# A helical minibinder against an ECF-type sigma factor

The surface we are going to look at belongs to an RNA polymerase ECF-type sigma factor from Bacillales. The patch covered by the binder was mostly helical, with aromatic and aliphatic side chains lying among charged ones of both signs. Every binding effect described here, like every structure, came from prediction rather than measurement.

The target sequence: MKESRRDRLDDLYRHYARPLYYYLYKMSGSKETAEDLTQETFIKATVSLSFYKQEDVRAWLFKVARNAYLDEWRKRQRRNKIPFAGYLFSKGEMTSPYGLPEDSALKKESKEKVADLMSCLPEQYRSILYLREFESFSYSEIRETLDLSENQVKVTLHRARKKLAQLADEQWREEHD

The starting minibinder, 75 residues long: SEMTDAERKAKIKELREKIAIFKKEKAKLQAQLDALIASGDKSAAGIARQNTLVDDVDDTAHIITVKRIQIRALQ

Co-folded model of the target and the binder:
Amino acid sequence: MKESRRDRLDDLYRHYARPLYYYLYKMSGSKETAEDLTQETFIKATVSLSFYKQEDVRAWLFKVARNAYLDEWRKRQRRNKIPFAGYLFSKGEMTSPYGLPEDSALKKESKEKVADLMSCLPEQYRSILYLREFESFSYSEIRETLDLSENQVKVTLHRARKKLAQLADEQWREEHD
Amino acid sequence: SEMTDAERKAKIKELREKIAIFKKEKAKLQAQLDALIASGDKSAAGIARQNTLVDDVDDTAHIITVKRIQIRALQ
């Protein structure tokens, strides 16, 4: 049976829409922005999948998503808005609705801890940690996604891990974990 | 640079204990999600609750991953 372009796109969407959404959410701090950038990513993928020769489609999809995020970030920085990376996660409640006490308390605690740490990282550190530690990307996949050499991947990942651990220790000393 | 080997090991043990707690919470949330899906509730409220549970499972997994990164940085 021939696999149609529509069937391939549906498979990619089923496999990657949630991981891409969650990545973009952790980058931007906004569920609405993450939804918009996820759709933009798949629109761009639709045009490119006509070639069907992408050897590493996961790495490629995340590269497209990251570039869409960086484009949006540049637009907001040009309008003198505070960058997503250093501000939204560390200052605010996440965009989750906190209307019910039981759900709100549990969701708030979990999201505040995670948002504070990741939001304090430069974009490249957030991206490389997410790809490696959350999505289990190989070094080869990270090289393609971030346009880094193998040595740059190793050094950047090491530095990102140490920075995250440093921030976690500082937060713990100032607050209860 | 200032942390002794004993302090480092104690911190790693603390992080592992917290990971175990969050793993149990993640399993509880996953069971609630699985039960909601199995119920077949397709109402707007049911779908919204399903989406909330998916987010909660993901956020809990994220917390576990952050603590694993902390352990890796200490080793």
């Amino acid at each position: 049976m021939k696999e149609s372009r529509r069937d391939r796109l549906d498979d990619l969407y089923r496999h990657y829409a949630r991981p891409l959404y969650y990545y973009l959410y952790k980058m931007s701090g906004s569920k609405e922005t993450a939804e918009d950038l996820t759709q933009e990513t798949f629109i761009k993928a639709t045009v490119s999948l006509s070639f069907y020769k992408q050897e590493d489609v996961r790495a490629w999809l995340f590269k497209v998503a990251r570039n869409a995020y960086l484009d949006e970030w540049r637009k907001r920085q040009r309008r003198n808005k505070i960058p997503f990376a250093g501000y939204l996660f560390s200052k605010g409640e996440m965009t989750s609705p906190y209307g019910l006490p039981e759900d709100s308390a549990l969701k708030k605690e979990s999201k505040e801890k995670v948002a504070d740490l990741m939001s304090c990282l430069p974009e490249q550190y957030r991206s490389i940690l997410y790809l490696r530690e959350f999505e289990s990307f190989s070094y080869s996949e990270i090289r393609e996604t971030l346009d880094l050499s193998e040595n740059q991947v190793k050094v950047t990942l090491h530095r990102a891990r140490k920075k995250l651990a440093q921030l976690a220790d500082e937060q713990w000393r100032e607050e209860h974990d | 640079s200032e942390m002794t080997d004993a302090e480092r090991k104690a911190k790693i043990k603390e992080l592992r204990e917290k990971i175990a707690i969050f793993k149990k919470e993640k399993a509880k949330l996953q069971a609630q999600l699985d039960a909601l899906i199995a119920s077949g509730d397709k109402s707007a409220a049911g779908i919204a609750r399903q989406n909330t549970l998916v987010d909660d499972v993901d956020d809990t997994a994220h917390i576990i991953t952050v603590k694993r990164i902390q352990i890796r940085a200490l080793q």

The binder met this surface mainly through its second helix. At one end of the contact, binder Asp55, Asp58 and Asp59 faced a region containing target Arg18, Tyr22 and Lys26. In the middle, binder His62 and Thr65 lay against target Phe134, and farther along, binder Ile69 and Arg72 met target Glu133 and Arg161.

We will compare each variant with the reference, meaning the best design up to that point. All replacements were made in the binder.

## Ala73Lys

We begin near the end of helix 2, where Ala73, which only grazed target Arg161 and Ala165, became lysine. This was expected to reduce affinity. The variant could not be placed reliably on the target, but a long, positive side chain beside that arginine may have been repelled.

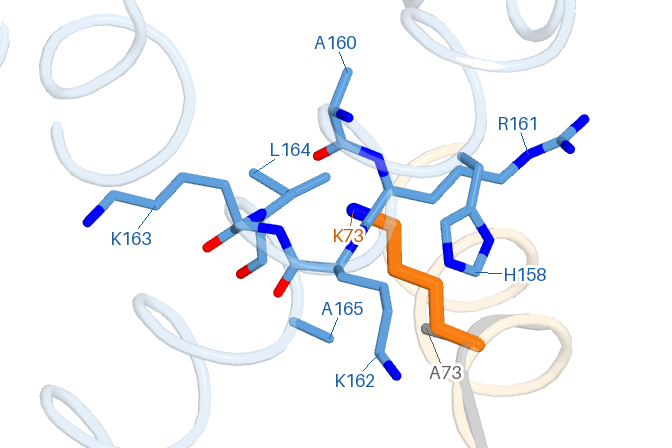
Ala73Lys laid onto the earlier design's pose near target Arg161 and Ala165, with the old side chain gray, the new one orange and target residues blue. Only one of the repeated predictions is pictured each time, with dashes for its possible hydrogen bonds; the discussion ignores those that don't recur across predictions.

## Asp55Tyr+Asp58Glu+Ile63Asn

Three replacements came together here. Asp55 and Asp58 had both formed salt bridges with target Arg18, while Ile63 had rested on target Ser110. The combination was expected to reduce affinity, and no trustworthy binding arrangement emerged. Losing a charge pair or a nonpolar contact could have mattered, but we cannot separate the three effects.

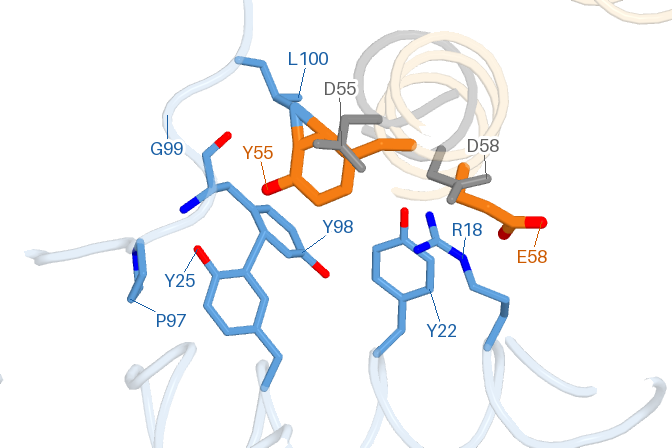
Asp55Tyr and Asp58Glu, with target Arg18, Tyr22 and Tyr25.

## Arg72Gln

Binder Arg72 had mixed company: it formed a salt bridge with target Glu133 but also lay against the like-charged target Arg161. Glutamine was expected to reduce affinity, though with some doubt. Its placement was uncertain; perhaps losing the bridge cost more than relieving the repulsion returned.

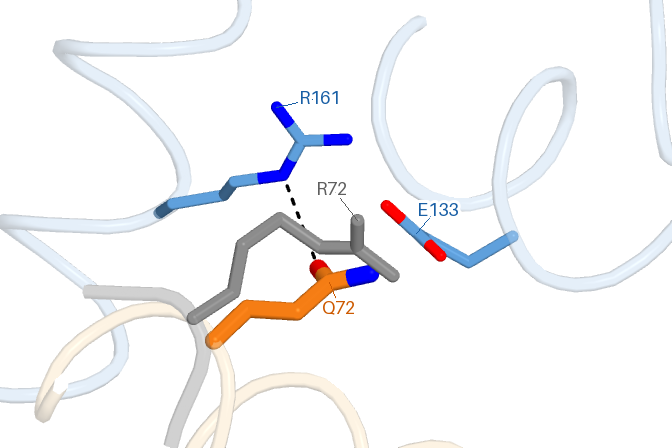
Arg72Gln beside target Glu133 and Arg161.

## Asp58Gln

Asp58, which paired with target Arg18 and touched target Tyr22, was exchanged for the longer, neutral glutamine. This replacement was expected to enhance affinity greatly, and the variant became the reference.

Gln58 gave up the salt bridge, stayed against Tyr22 and made a hydrogen bond to it involving the backbone. Elsewhere, binder Lys11 gained contact with target Trp172. A plausible reading is that an amide suited the aromatic neighbor better than a short carboxylate, which is costly to strip of water.

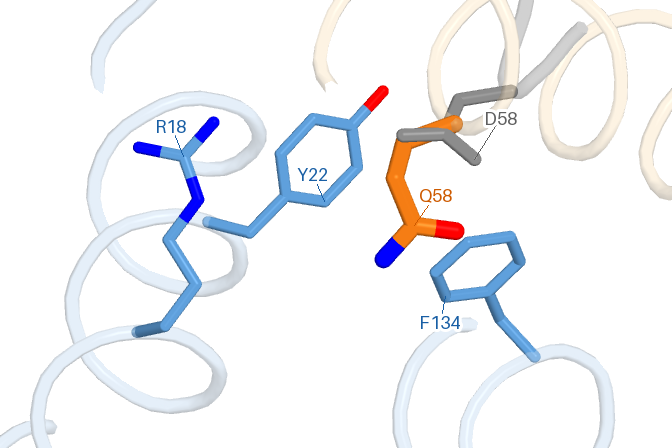
Asp58Gln among target Arg18, Tyr22 and Phe134.

## Asp56Leu

Two residues away, Asp56 had only brushed target Lys107. With leucine there, the variant was expected to have reduced affinity. Leucine did find target Pro101 and Leu106, but the binder moved, and its Ile21 and Phe22 lost their contacts with target Leu106 and Lys107, respectively. The new contacts apparently did not repay that rearrangement.

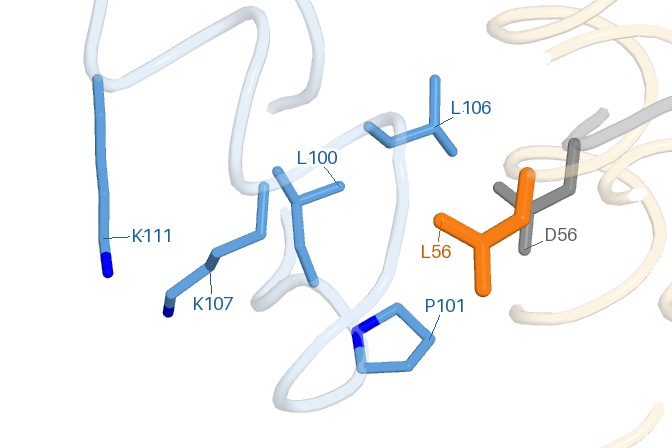
Asp56Leu near target Pro101, Leu106 and Lys107.

## Asp59Phe

Phenylalanine took the place of Asp59, which had hydrogen-bonded to target Tyr22 and formed salt bridges with target Lys26 and Lys111. A large reduction in affinity was expected. The ring settled against target Met94 and Leu106 as the binder shifted, and binder Lys11 left target Trp172. Most likely, a nonpolar ring could not stand in for that polar network.

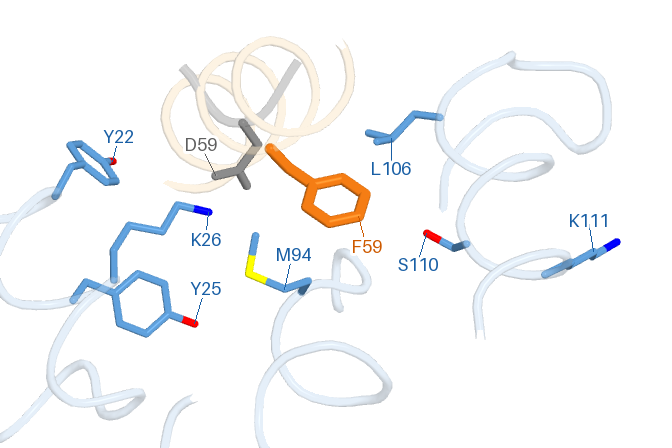
Asp59Phe with target Tyr22, Lys26, Met94, Leu106 and Lys111.

## Ile69Glu

Farther along helix 2, Ile69 nestled against target Glu133, Arg161 and Leu164. Turning it into glutamate was expected to reduce affinity sharply, and no dependable complex was obtained. You might have imagined a salt bridge to the arginine. But charged residues also have hydrocarbon stems, and these, with the leucine, probably offered a largely nonpolar seat.

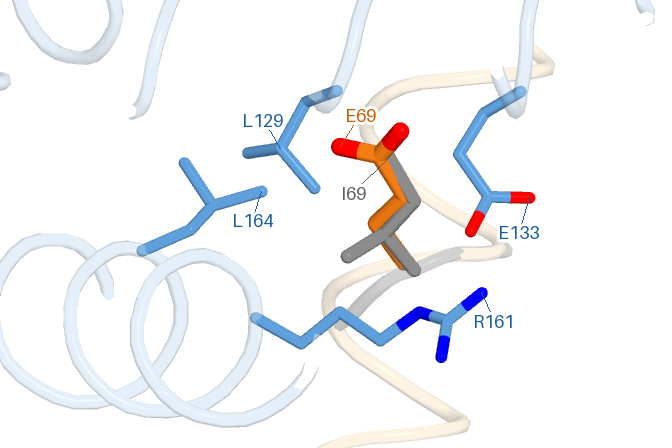
Ile69Glu laid onto the earlier design's pose, among target Leu129, Glu133, Arg161 and Leu164.

## Ile69Gly

The same isoleucine, with the same neighbors, was then replaced by glycine. This too was expected to reduce affinity greatly, again without a reliable placement. Glycine added no charge, so the common thread seemed to be loss of the nonpolar side chain, although glycine may also have loosened the helix.

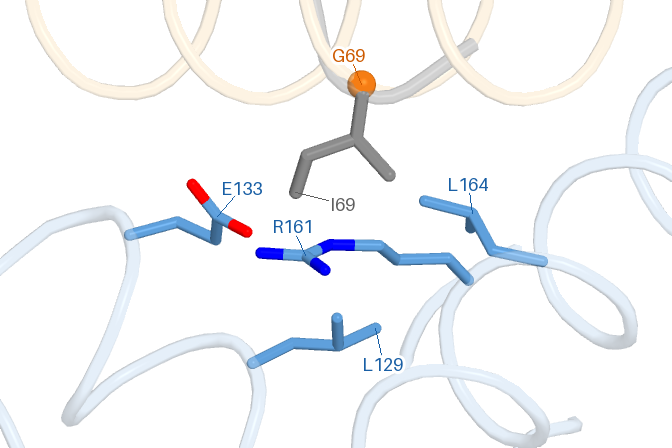
Ile69Gly laid onto the earlier design's pose, facing target Glu133, Arg161 and Leu164.

## Glu14Ser+Val57Ile+Ala61Ser

Glu14, in helix 1, had skimmed target Trp172. In helix 2, Val57 had no lasting partner and Ala61 had scarcely reached target Phe134. Together, their replacements were expected to enhance affinity, and all three were carried forward in the new reference.

None of the new side chains held a steady contact with the target. Elsewhere, binder Asp56 paired with target Lys111, binder His62 met target Tyr22 and binder Val66 met target Leu164, while binder Thr60 lost a hydrogen bond to target Lys107. The benefit may have been indirect, and no single replacement can claim it.

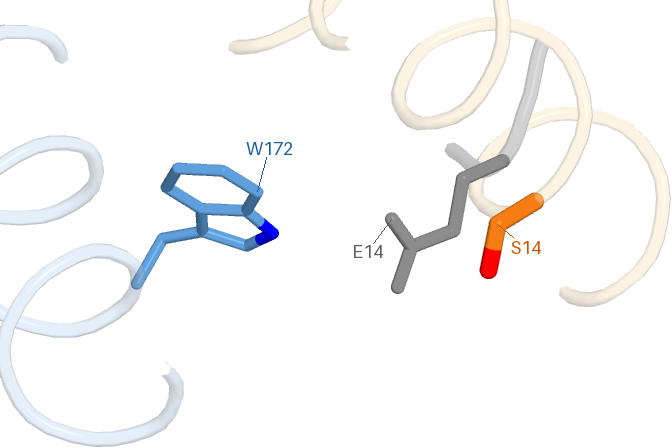
Glu14Ser beside target Trp172.

## His62Glu

In the middle of the interface, His62 lay against target Tyr22 and Phe134. Glutamate at this position was expected to enhance affinity, and this variant took over as the reference.

Glu62 formed a salt bridge with target Lys26 while resting on target Val114 and Phe134. The binder shifted, bringing its Val54 to target Arg18, its Asp55 to target Tyr22 and its Ile63 to target Trp172, at the cost of some helix 1 contacts. Glutamate plausibly served two purposes, offering a charged tip to the lysine and a short hydrocarbon stem to the nonpolar neighbors.

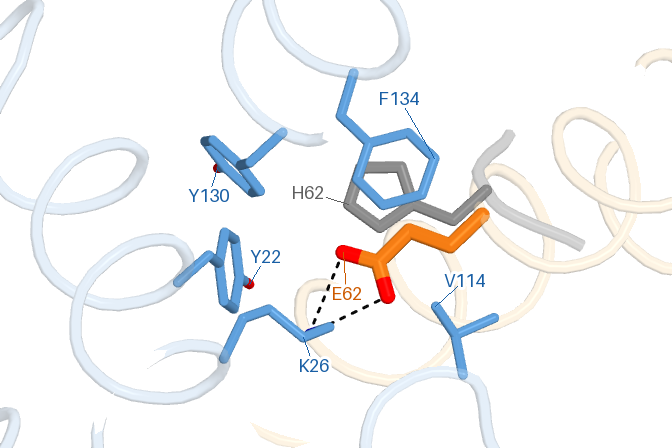
His62Glu among target Tyr22, Lys26, Val114 and Phe134.

## Lys18Gln+Gln32Lys+Glu62Ala

In helix 1, Lys18 had paired with target Glu174, and Gln32 had no regular target contact. They were replaced along with Glu62, the partner of target Lys26, Val114 and Phe134. Reduced affinity was expected for the trio.

In a shifted complex, Gln18 touched target Leu106, and Ala62 retained only Phe134. Both salt bridges were gone, which offered a likely explanation without telling us which mattered more.

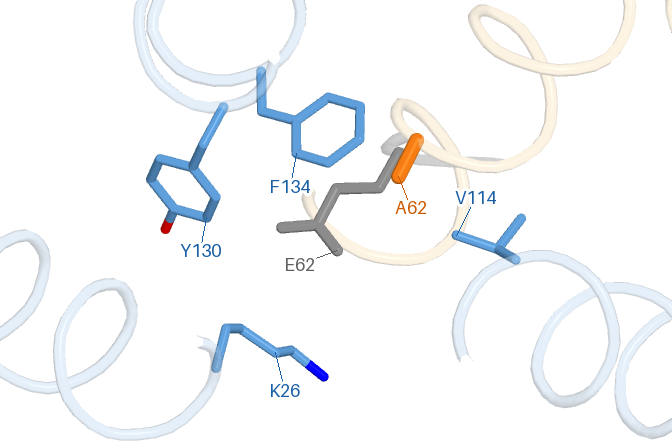
Glu62Ala with target Lys26, Val114 and Phe134.

## Gln70Ile

Gln70, in helix 2, lay across target Ala165 and Ala168 and hydrogen-bonded to target Asp169. The change to isoleucine was expected to reduce affinity. Only the Ala168 contact survived, and as the binder moved, its Ile63 and Val66 lost target Trp172 and Leu164, respectively. The amide may have helped hold this end of the helix in register.

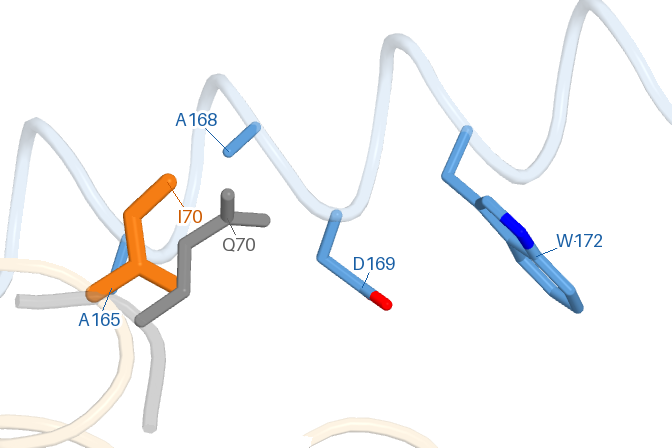
Gln70Ile near target Ala165, Ala168 and Asp169.

## Leu29Lys

Leu29, a helix 1 residue without a persistent target partner, became lysine. Expected affinity was essentially unchanged, and the reference stayed. Lysine found no partner either, which probably explains why so large a chemical change was tolerated.

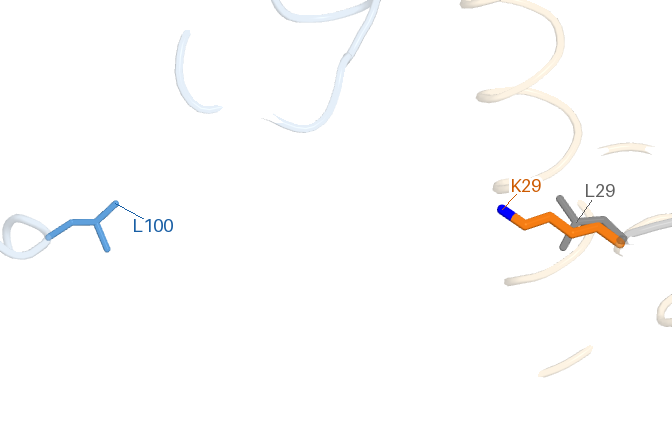
Leu29Lys with target Leu100.

## Glu62Ser

Here Glu62 alone was replaced, by serine, at the site where it bridged to target Lys26 and touched target Val114 and Phe134. The expected result was a steep reduction in affinity. Serine kept only Phe134, the binder shifted, and its Ile63 and Val66 both left target Trp172. This supported the idea that position 62 benefited from charge and reach together.

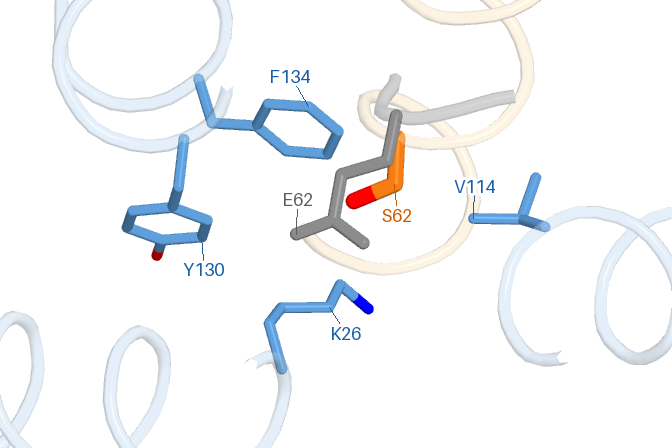
Glu62Ser among target Lys26, Val114 and Phe134.

## Glu25Val

Back in helix 1, Glu25 had made no consistent contact with the target. Valine was expected to leave affinity about the same and was not kept. It reached target Leu106, while binder Arg72 lost its salt bridge to target Glu133, so gain and loss may have canceled.

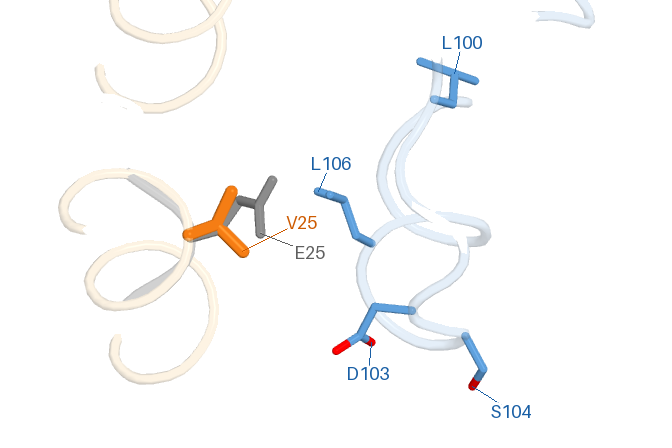
Glu25Val near target Leu100 and Leu106.

## Gln70Asn

This replacement kept the amide of Gln70, which had engaged target Ala165, Ala168 and Asp169, but shortened the chain by one carbon. It was expected to reduce affinity. Asn70 lost those partners and merely grazed target Trp172 in a shifted complex. Taken with isoleucine, this suggested that the site needed both a polar tip and the length to deliver it.

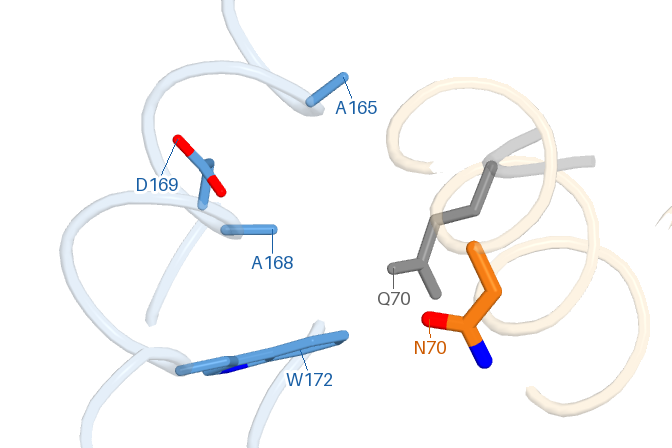
Gln70Asn with target Ala165, Ala168, Asp169 and Trp172.

## Lys28Glu+Gln58Ala+Glu62Asp

Lys28, in helix 1, had no stable target contact, Gln58 rested on target Tyr22, and Glu62 engaged target Lys26, Val114 and Phe134. Replacing all three was expected to reduce affinity. Yet Ala58 and Asp62 kept the same partners, and Glu28 still had none. The contacts therefore did not explain the result, though the shorter side chains may have fitted less snugly.

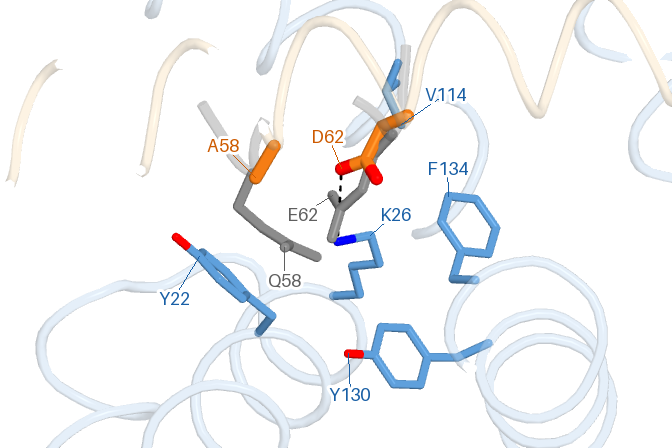
Glu62Asp and Gln58Ala, with target Tyr22, Lys26, Val114 and Phe134.

## Gln58Asp

Gln58, lying against target Tyr22, was returned to its original aspartate, now in a binder that had changed around it. The reversal was expected to reduce affinity greatly. Asp58 recovered the salt bridge to target Arg18 but lost Tyr22, while binder Val54 and Val66 lost target Arg18 and Leu164, respectively. In both directions, then, a neutral side chain beside the tyrosine seemed worth more than that charge pair.

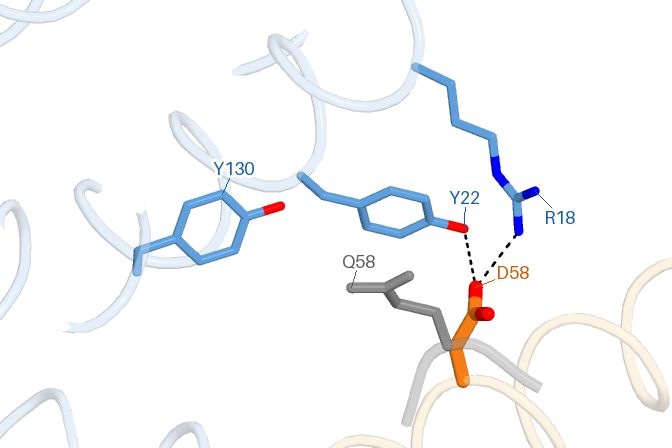
Gln58Asp among target Arg18, Tyr22 and Tyr130.

## Glu14Ser+Val57Ile+Asp58Gln+Ala61Ser+His62Glu

The best design overall carried these five replacements, which together were expected to enhance affinity greatly over the start. Its interface was predicted with confidence.

Its sequence: SEMTDAERKAKIKSLREKIAIFKKEKAKLQAQLDALIASGDKSAAGIARQNTLVDDIQDTSEIITVKRIQIRALQ

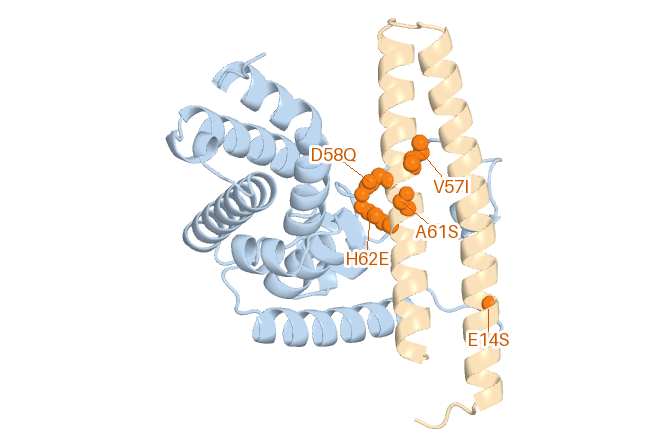
The whole final complex, with the target pale blue, the binder pale orange and side chains that differ from the start as orange spheres.

So what did this target want from a binder? The predictions favored an interface carried by helix 2. Position 58 did best with neutral glutamine against target Tyr22, and position 62 with glutamate, which reached target Lys26 while lying on target Val114 and Phe134. Position 69 favored nonpolar isoleucine against target Glu133 and Arg161, and position 70 an amide long enough to reach target Asp169. In the earlier references where they were tested, binder Asp59 and, less certainly, Arg72 were also worth keeping.

Around these positions, the final model placed binder Ile63 and Val66 against target Trp172, and paired binder Lys11, Lys18 and Lys67 with target Asp169, Glu174 and Glu112, respectively. Binder positions 25 and 29 tolerated the changes tried.

The predictions argued against aspartate at binder position 58, serine at 62, glutamate or glycine at 69, isoleucine or asparagine at 70, lysine at 73, and the bulky nonpolar residues tried at 56 and 59. A new salt bridge or nonpolar contact was not enough in itself: the favored side chains appeared to suit the charged and nonpolar parts of their surroundings at once.